Engineer: One glutamate stands out on the helical surface of flagellar protein FlgN from Bdellovibrionales, because the starting nanobody's CDR3 loop gathers around it.

The target sequence is MTRIVQLLQQKNHYLEKFFSLNESELLGFKQGRFDSLEYFYQTREKILEQLRYIDGQLAKTQEDLPIEERPHRDIREEVMNHLAMKDQYVREILNQDLQILACIEEAKSAIIRELQEVRRSKRAVSGYKSKPMNHRLNEEA

The starting nanobody is QVQLQESGGGLVQAGGSLRLSCAASGSDVSIAITTWYRQAPGKQREWVATMFRNGDTNYASSVEGRFTLSRDNAKNTVYLQMNSLKPEDTAVYYCNLFRGGTNYWGQGTQVTVSS

This is the structural model for those sequences.
Amino acid sequence: MTRIVQLLQQKNHYLEKFFSLNESELLGFKQGRFDSLEYFYQTREKILEQLRYIDGQLAKTQEDLPIEERPHRDIREEVMNHLAMKDQYVREILNQDLQILACIEEAKSAIIRELQEVRRSKRAVSGYKSKPMNHRLNEEA
Amino acid sequence: QVQLQESGGGLVQAGGSLRLSCAASGSDVSIAITTWYRQAPGKQREWVATMFRNGDTNYASSVEGRFTLSRDNAKNTVYLQMNSLKPEDTAVYYCNLFRGGTNYWGQGTQVTVSS
């Protein structure tokens, strides 16, 4: 098996891991759960690092090949199959990323509305009390 | 635990047909990529055909037009219909299921095509 086929198989391995991570975490994001968000981004960055490394190795392998590299039909067909697989993963991952961003944006908006509600409540309570006494007792918030 | 069971191999005369099955458990074939490989004695494992998650199929040119992939999601099984078999199709056929960043392999099923 040629070096290029092996590298494309490795690339598809990490693209599938990326897709699967998105798929599993997106279930929680749609339910409004973001407790694993740090883990999610850290894990994605590790996978992206591996993909960048593999892309570098692919570029290096292309540079070292003879100009006339088309001769083996079997290898060319296998390469094209792995490239088609890669293209489908990229499309699916891009769609997942749009859904993830939408979930995160919705959650940010909900938090902002909640904070504004707290600020209005604190302002109303503060106006009602007018003032007191000691600031230590007033840290309530 | 993902498990694959290949079946449907056997001895057939040239020009005959066989249908190979790859029955999966522990993973859903509708959300996985399934690939058939074959290996003849003394040769490297050869890619035969792939079914993508969306149901699209690709075939090696050596089998295109003679082999057809299909999928039955209710039975969680992928089929390789092999028509117009030739002696050079003689090999052990392996099913590979790719899901969750992992490749799962069956034990293989022998296909022998006599002249």

Analyst: That is target E16. The structures and outcomes here are computational, so every change in binding is predicted, not measured. Each mutant is compared with its parent, the best design so far.

Engineer: Take N58R/G101V in the nanobody. N58 in CDR2 hydrogen-bonds to target N81, and the G101 backbone in CDR3 to target H13. What happens?

Analyst: The modelled interaction gets weaker. R58 rests against target N81 and A84 without the hydrogen bond. V101 keeps its backbone bond and meets target E16 and K17, while binder R53 loses packing against target E92. The losses may outweigh the added contact.

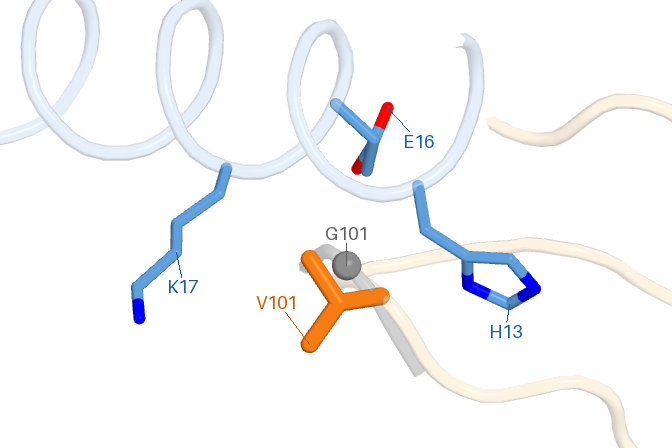
G101V beside target H13, E16 and K17, with the old side chain gray, the new one orange and target residues blue. These views use one predicted model apiece and draw its polar contacts as dashes; only those that persist from model to model count as bonds in the text.

Engineer: And T50I/G100S? T50 hydrogen-bonds to target N81, and the G100 backbone to target E16.

Analyst: It is strongly disfavored by the calculation, which cannot place the nanobody reliably. Isoleucine lacks threonine's hydrogen-bonding hydroxyl, but either replacement could be responsible.

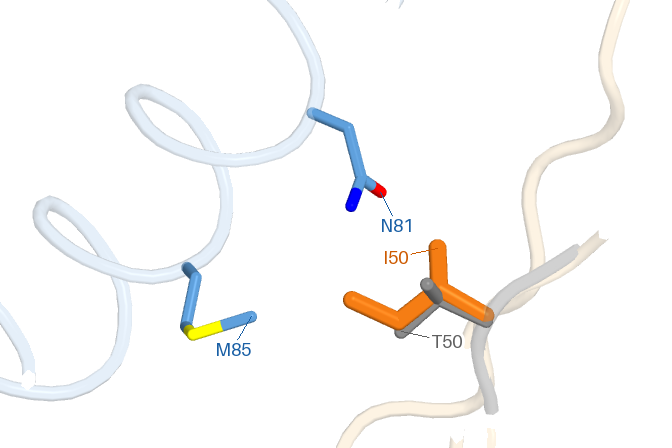
T50I overlaid on the parent's pose, with target N81 and M85.

Engineer: D56S/G101I changes an aspartate with no stable target contact and the glycine bonded to target H13.

Analyst: The predicted effect is strongly negative, and the binding geometry is uncertain. A branched side chain may fit poorly in this turn, although its effect is not isolated.

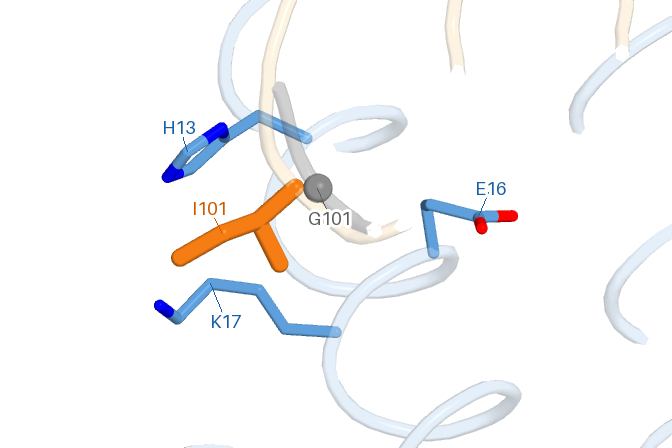
G101I overlaid on the parent's pose, with target H13, E16 and K17.

Engineer: What about T50S/N54E? T50 bonds to target N81, while N54 only grazes target Q88.

Analyst: This mutant is predicted to bind much more weakly, with no dependable arrangement. Serine keeps a hydroxyl, so perhaps threonine's methyl matters, or the new glutamate is repelled by target E92.

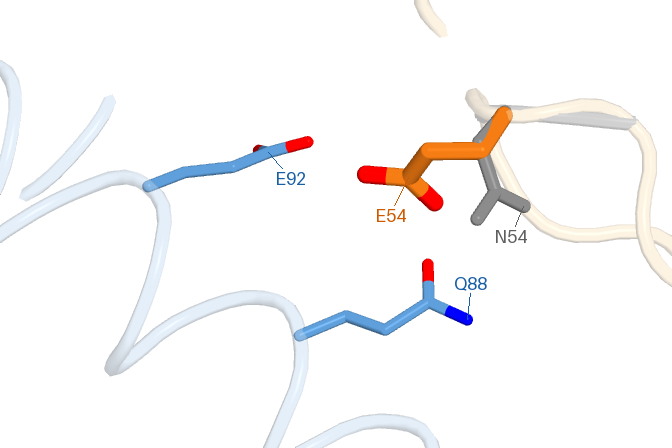
N54E overlaid on the parent's pose, with target Q88 and E92.

Engineer: In N58F/R99T, the old asparagine bonds to target N81. The arginine forms salt bridges with target E16 and E23 and a hydrogen bond with S20.

Analyst: The pair is predicted to be highly deleterious, and its contacts cannot be trusted. Threonine cannot pair with those charges, and phenylalanine cannot supply asparagine's hydrogen bond, so both may contribute.

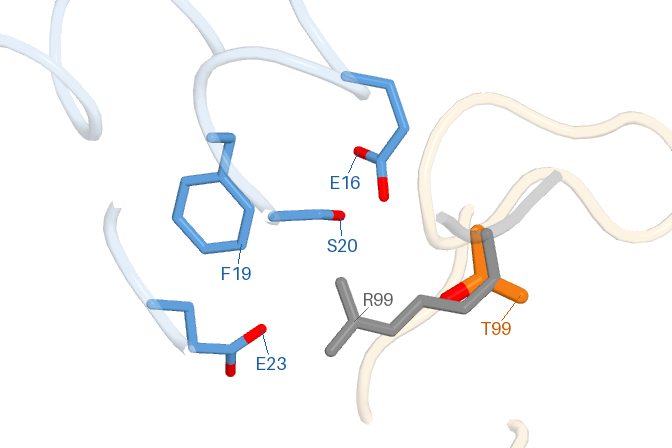
R99T overlaid on the parent's pose, with target E16, F19, S20 and E23.

Engineer: How does F52Y/G100D fare? F52 lies against target A84, M85 and Q88, and G100 has its backbone bond to target E16.

Analyst: The modelled interaction gets much weaker, and no clear binding mode emerges. Tyrosine's hydroxyl might be hard to bury, though the effects of the two replacements cannot be separated here.

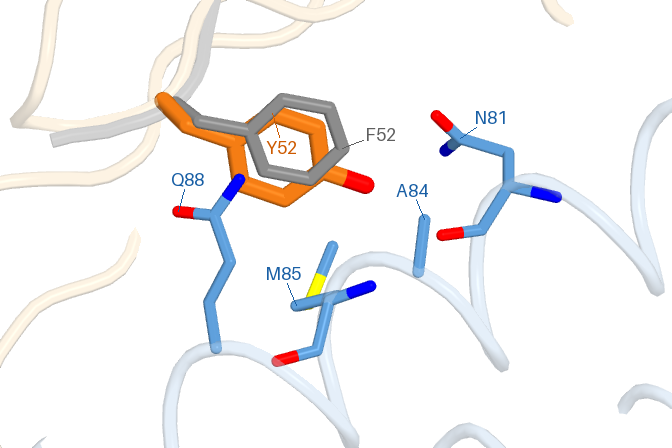
F52Y overlaid on the parent's pose, with target N81, A84, M85 and Q88.

Engineer: R99Y/G100A replaces the arginine bridging target E16 and E23, plus the neighboring glycine bonded to E16.

Analyst: The calculation strongly disfavors it and leaves the placement unresolved. Losing the positive charge beside those glutamates is a plausible cause, though alanine may also contribute.

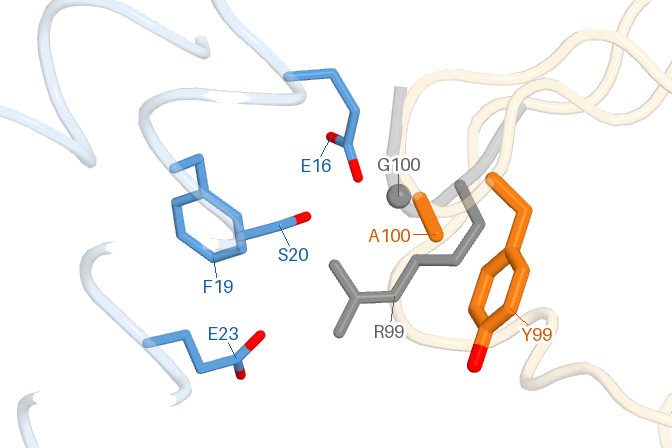
R99Y/G100A with target E16, F19, S20 and E23.

Engineer: What of R53Q/D56E? R53 leans on target F19 and E92, forming a salt bridge with the latter. D56 has no lasting partner.

Analyst: Predicted binding is much weaker, without a reliable structure. Removing a positive charge probably suits this acidic surface poorly, but D56E cannot be excluded as a cause.

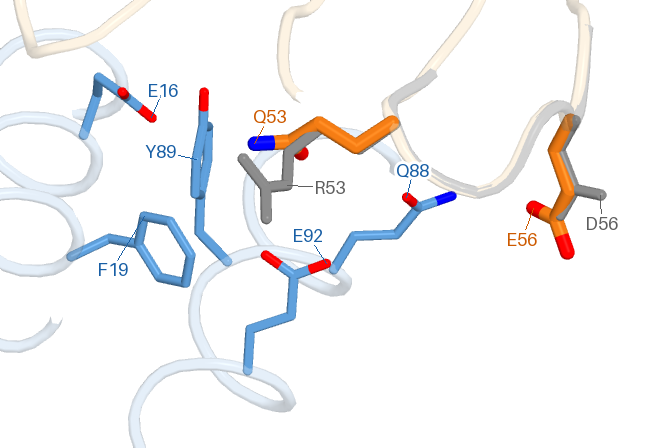
R53Q/D56E overlaid on the parent's pose, with target E16, F19, Q88, Y89 and E92.

Engineer: D56N/F98L changes that same aspartate, along with a phenylalanine touching target N12, H13, E16, M85 and Y89.

Analyst: The predicted effect is positive, so this becomes the parent. N56 still has no regular contact, L98 sits against target E16 and Y89, and binder R53 loses packing against target E92. These contacts do not explain the gain. Leucine may fit more easily, though D56N could also play a part.

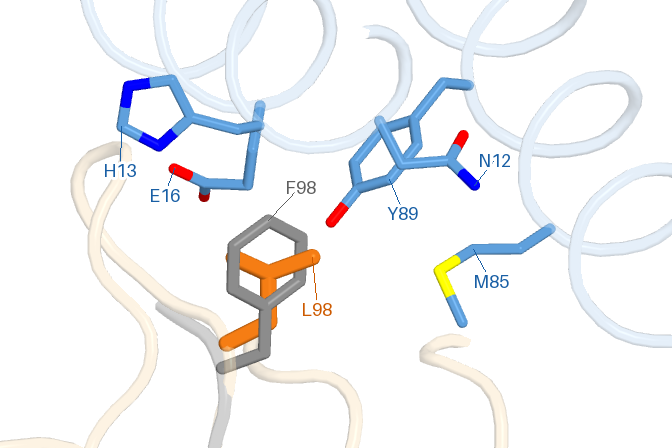
F98L with target N12, H13, E16, M85 and Y89.

Engineer: From there, G100D/T102S? G100 bonds through its backbone to target E16, and T102 brushes target H13.

Analyst: It is predicted to bind more tightly, and both replacements carry forward. D100 keeps the backbone bond, and S102 skims target H13 and E16. Binder F52 shifts from target M85 to N81, and binder R99 loses its bond to target S20. The reason is unclear, but aspartate at 100 is evidently tolerated in this setting.

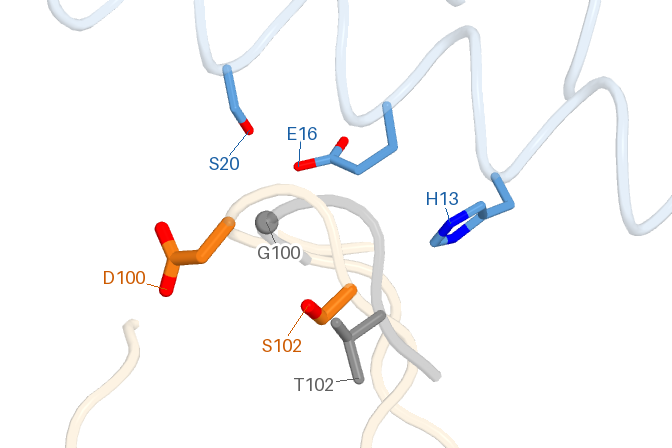
G100D/T102S with target H13, E16 and S20.

Engineer: Consider F52M/G101E. In this parent, F52 contacts target N81 and A84, and the G101 backbone bonds to target E16 and S20.

Analyst: That is disfavored by the calculation. M52 meets target A84 and M85. E101 lies against target K17, with its backbone bonding to H13 instead, and binder R53 gains a salt bridge to target E16. Losing the aromatic ring or rearranging the loop may cost more than that returns.

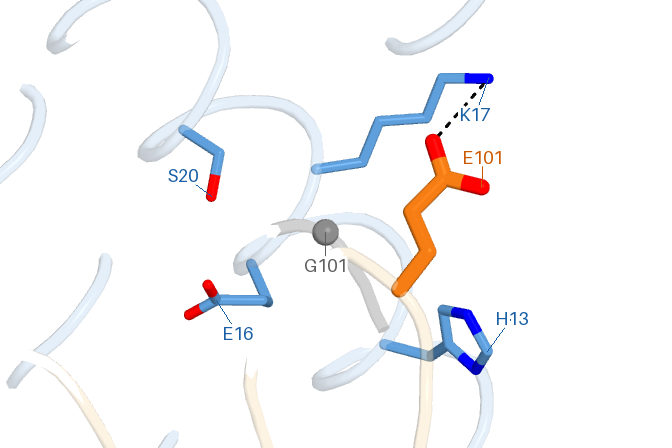
G101E with target H13, E16, K17 and S20.

Engineer: And N54M/L98F? N54 lightly contacts target Q88, while L98 now rests against target N12, E16 and Y89.

Analyst: The modelled interaction gets far weaker. M54 reaches target Q88 and E92, and F98 touches target N12, H13 and M85. Binder N58 and R53 lose hydrogen bonds to target N81 and Q88 respectively, and binder D100 comes near the like charge of target E16. The larger side chains may shift the whole interface.

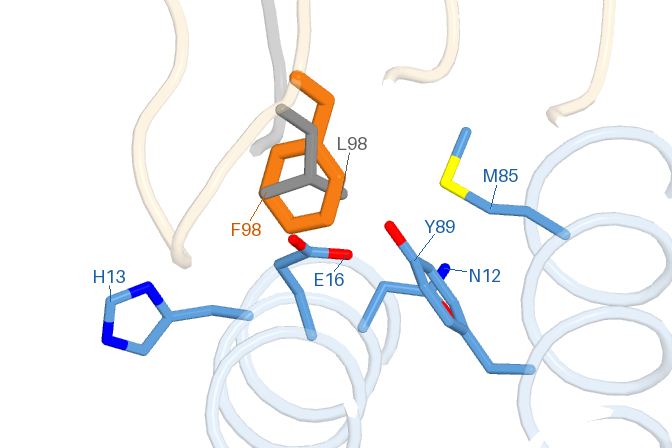
L98F with target N12, H13, E16, M85 and Y89.

Engineer: I33Q/L98G changes that leucine, with the same contacts, and a CDR1 isoleucine nestled against target M85 and Y89.

Analyst: It is predicted to be strongly deleterious. Q33 keeps those neighbors and hydrogen-bonds to target Y89, but G98 makes no stable contact, and binder D100 again approaches the charge of target E16. Reduced hydrophobic cover around that tyrosine is a likely cost.

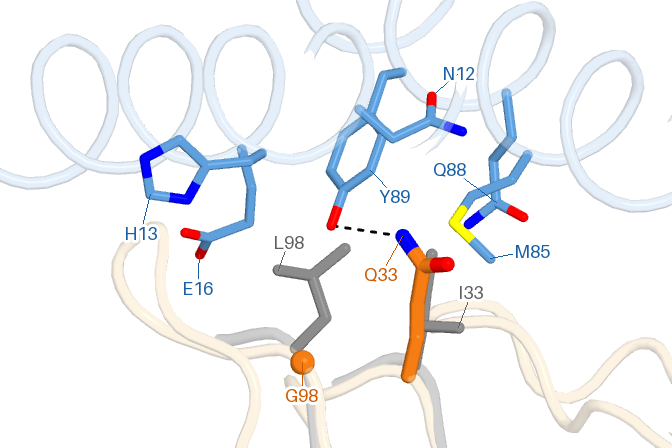
I33Q/L98G with target N12, H13, E16, M85, Q88 and Y89.

Engineer: What about D28I/I31E in CDR1? D28 has no consistent target contact, and I31 just reaches target E23.

Analyst: The calculation favors it, making it the parent. I28 remains unengaged, and E31 sits near the like charge of target E23, so neither explains the gain directly. Binder R53 trades its backbone bond to target Q88 for a salt bridge with E16, and binder F52 returns from target N81 to M85. Those adjustments may help.

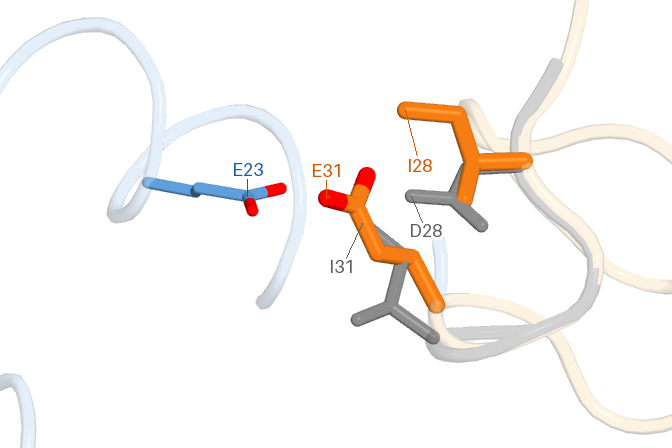
D28I/I31E with target E23.

Engineer: And D100I/S102G? The D100 backbone bonds to target E16, and S102 grazes target H13 and E16.

Analyst: The predicted effect is large and negative, with no trustworthy placement. A branched hydrophobic residue and an extra glycine may together alter the shape of CDR3.

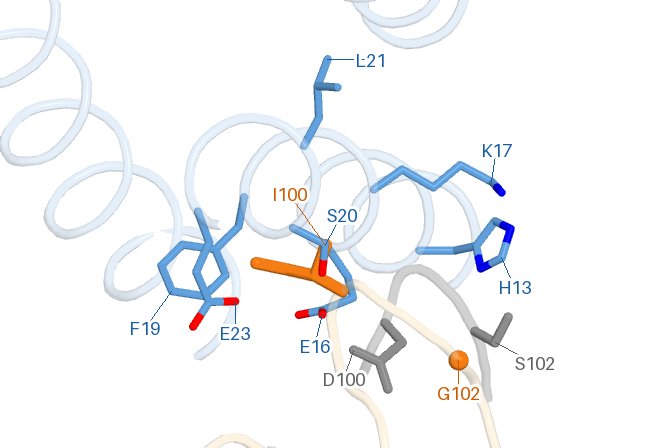
D100I/S102G overlaid on the parent's pose, with target H13, E16, K17, F19, S20, L21 and E23.

Engineer: Which design comes out best overall?

Analyst: The one carrying D28I/I31E/D56N/F98L/G100D/T102S, which is predicted to bind far more tightly than the start. Its sequence is QVQLQESGGGLVQAGGSLRLSCAASGSIVSEAITTWYRQAPGKQREWVATMFRNGNTNYASSVEGRFTLSRDNAKNTVYLQMNSLKPEDTAVYYCNLLRDGSNYWGQGTQVTVSS

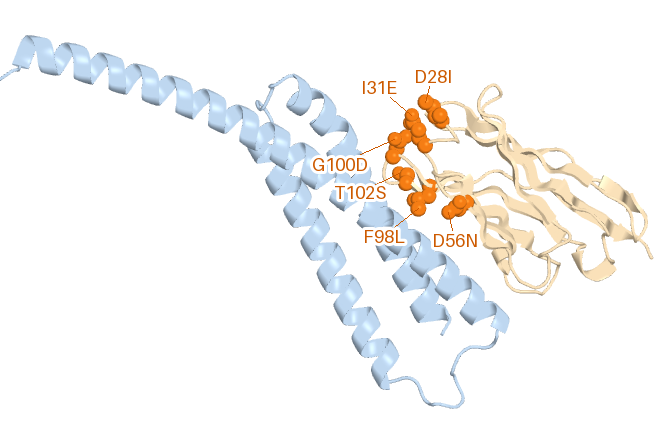
The whole final complex, with the target pale blue, the binder pale orange and side chains that differ from the start as orange spheres.

Engineer: So what does this target want from a binder?

Analyst: The predictions favor arginines at binder positions 53 and 99, facing target E16, E23 and E92. They favor hydrophobic cover from binder I33, F52 and L98 across target A84, M85 and Y89, and small polar side chains, T50 and N58, bonding to target N81. In the framework, W47 lies against target E77, E78 and N81, and S61 bonds to target R73 and E77, though neither is varied.

In CDR3, the favored design uses the backbones of D100 and G101 to hold target E16. The predictions argue against removing either arginine, enlarging G101, stripping the side chain from 98 or disturbing the bonds to target N81, and added contact alone is no guarantee of a gain. Because the replacements come in pairs, each of these preferences remains an inference.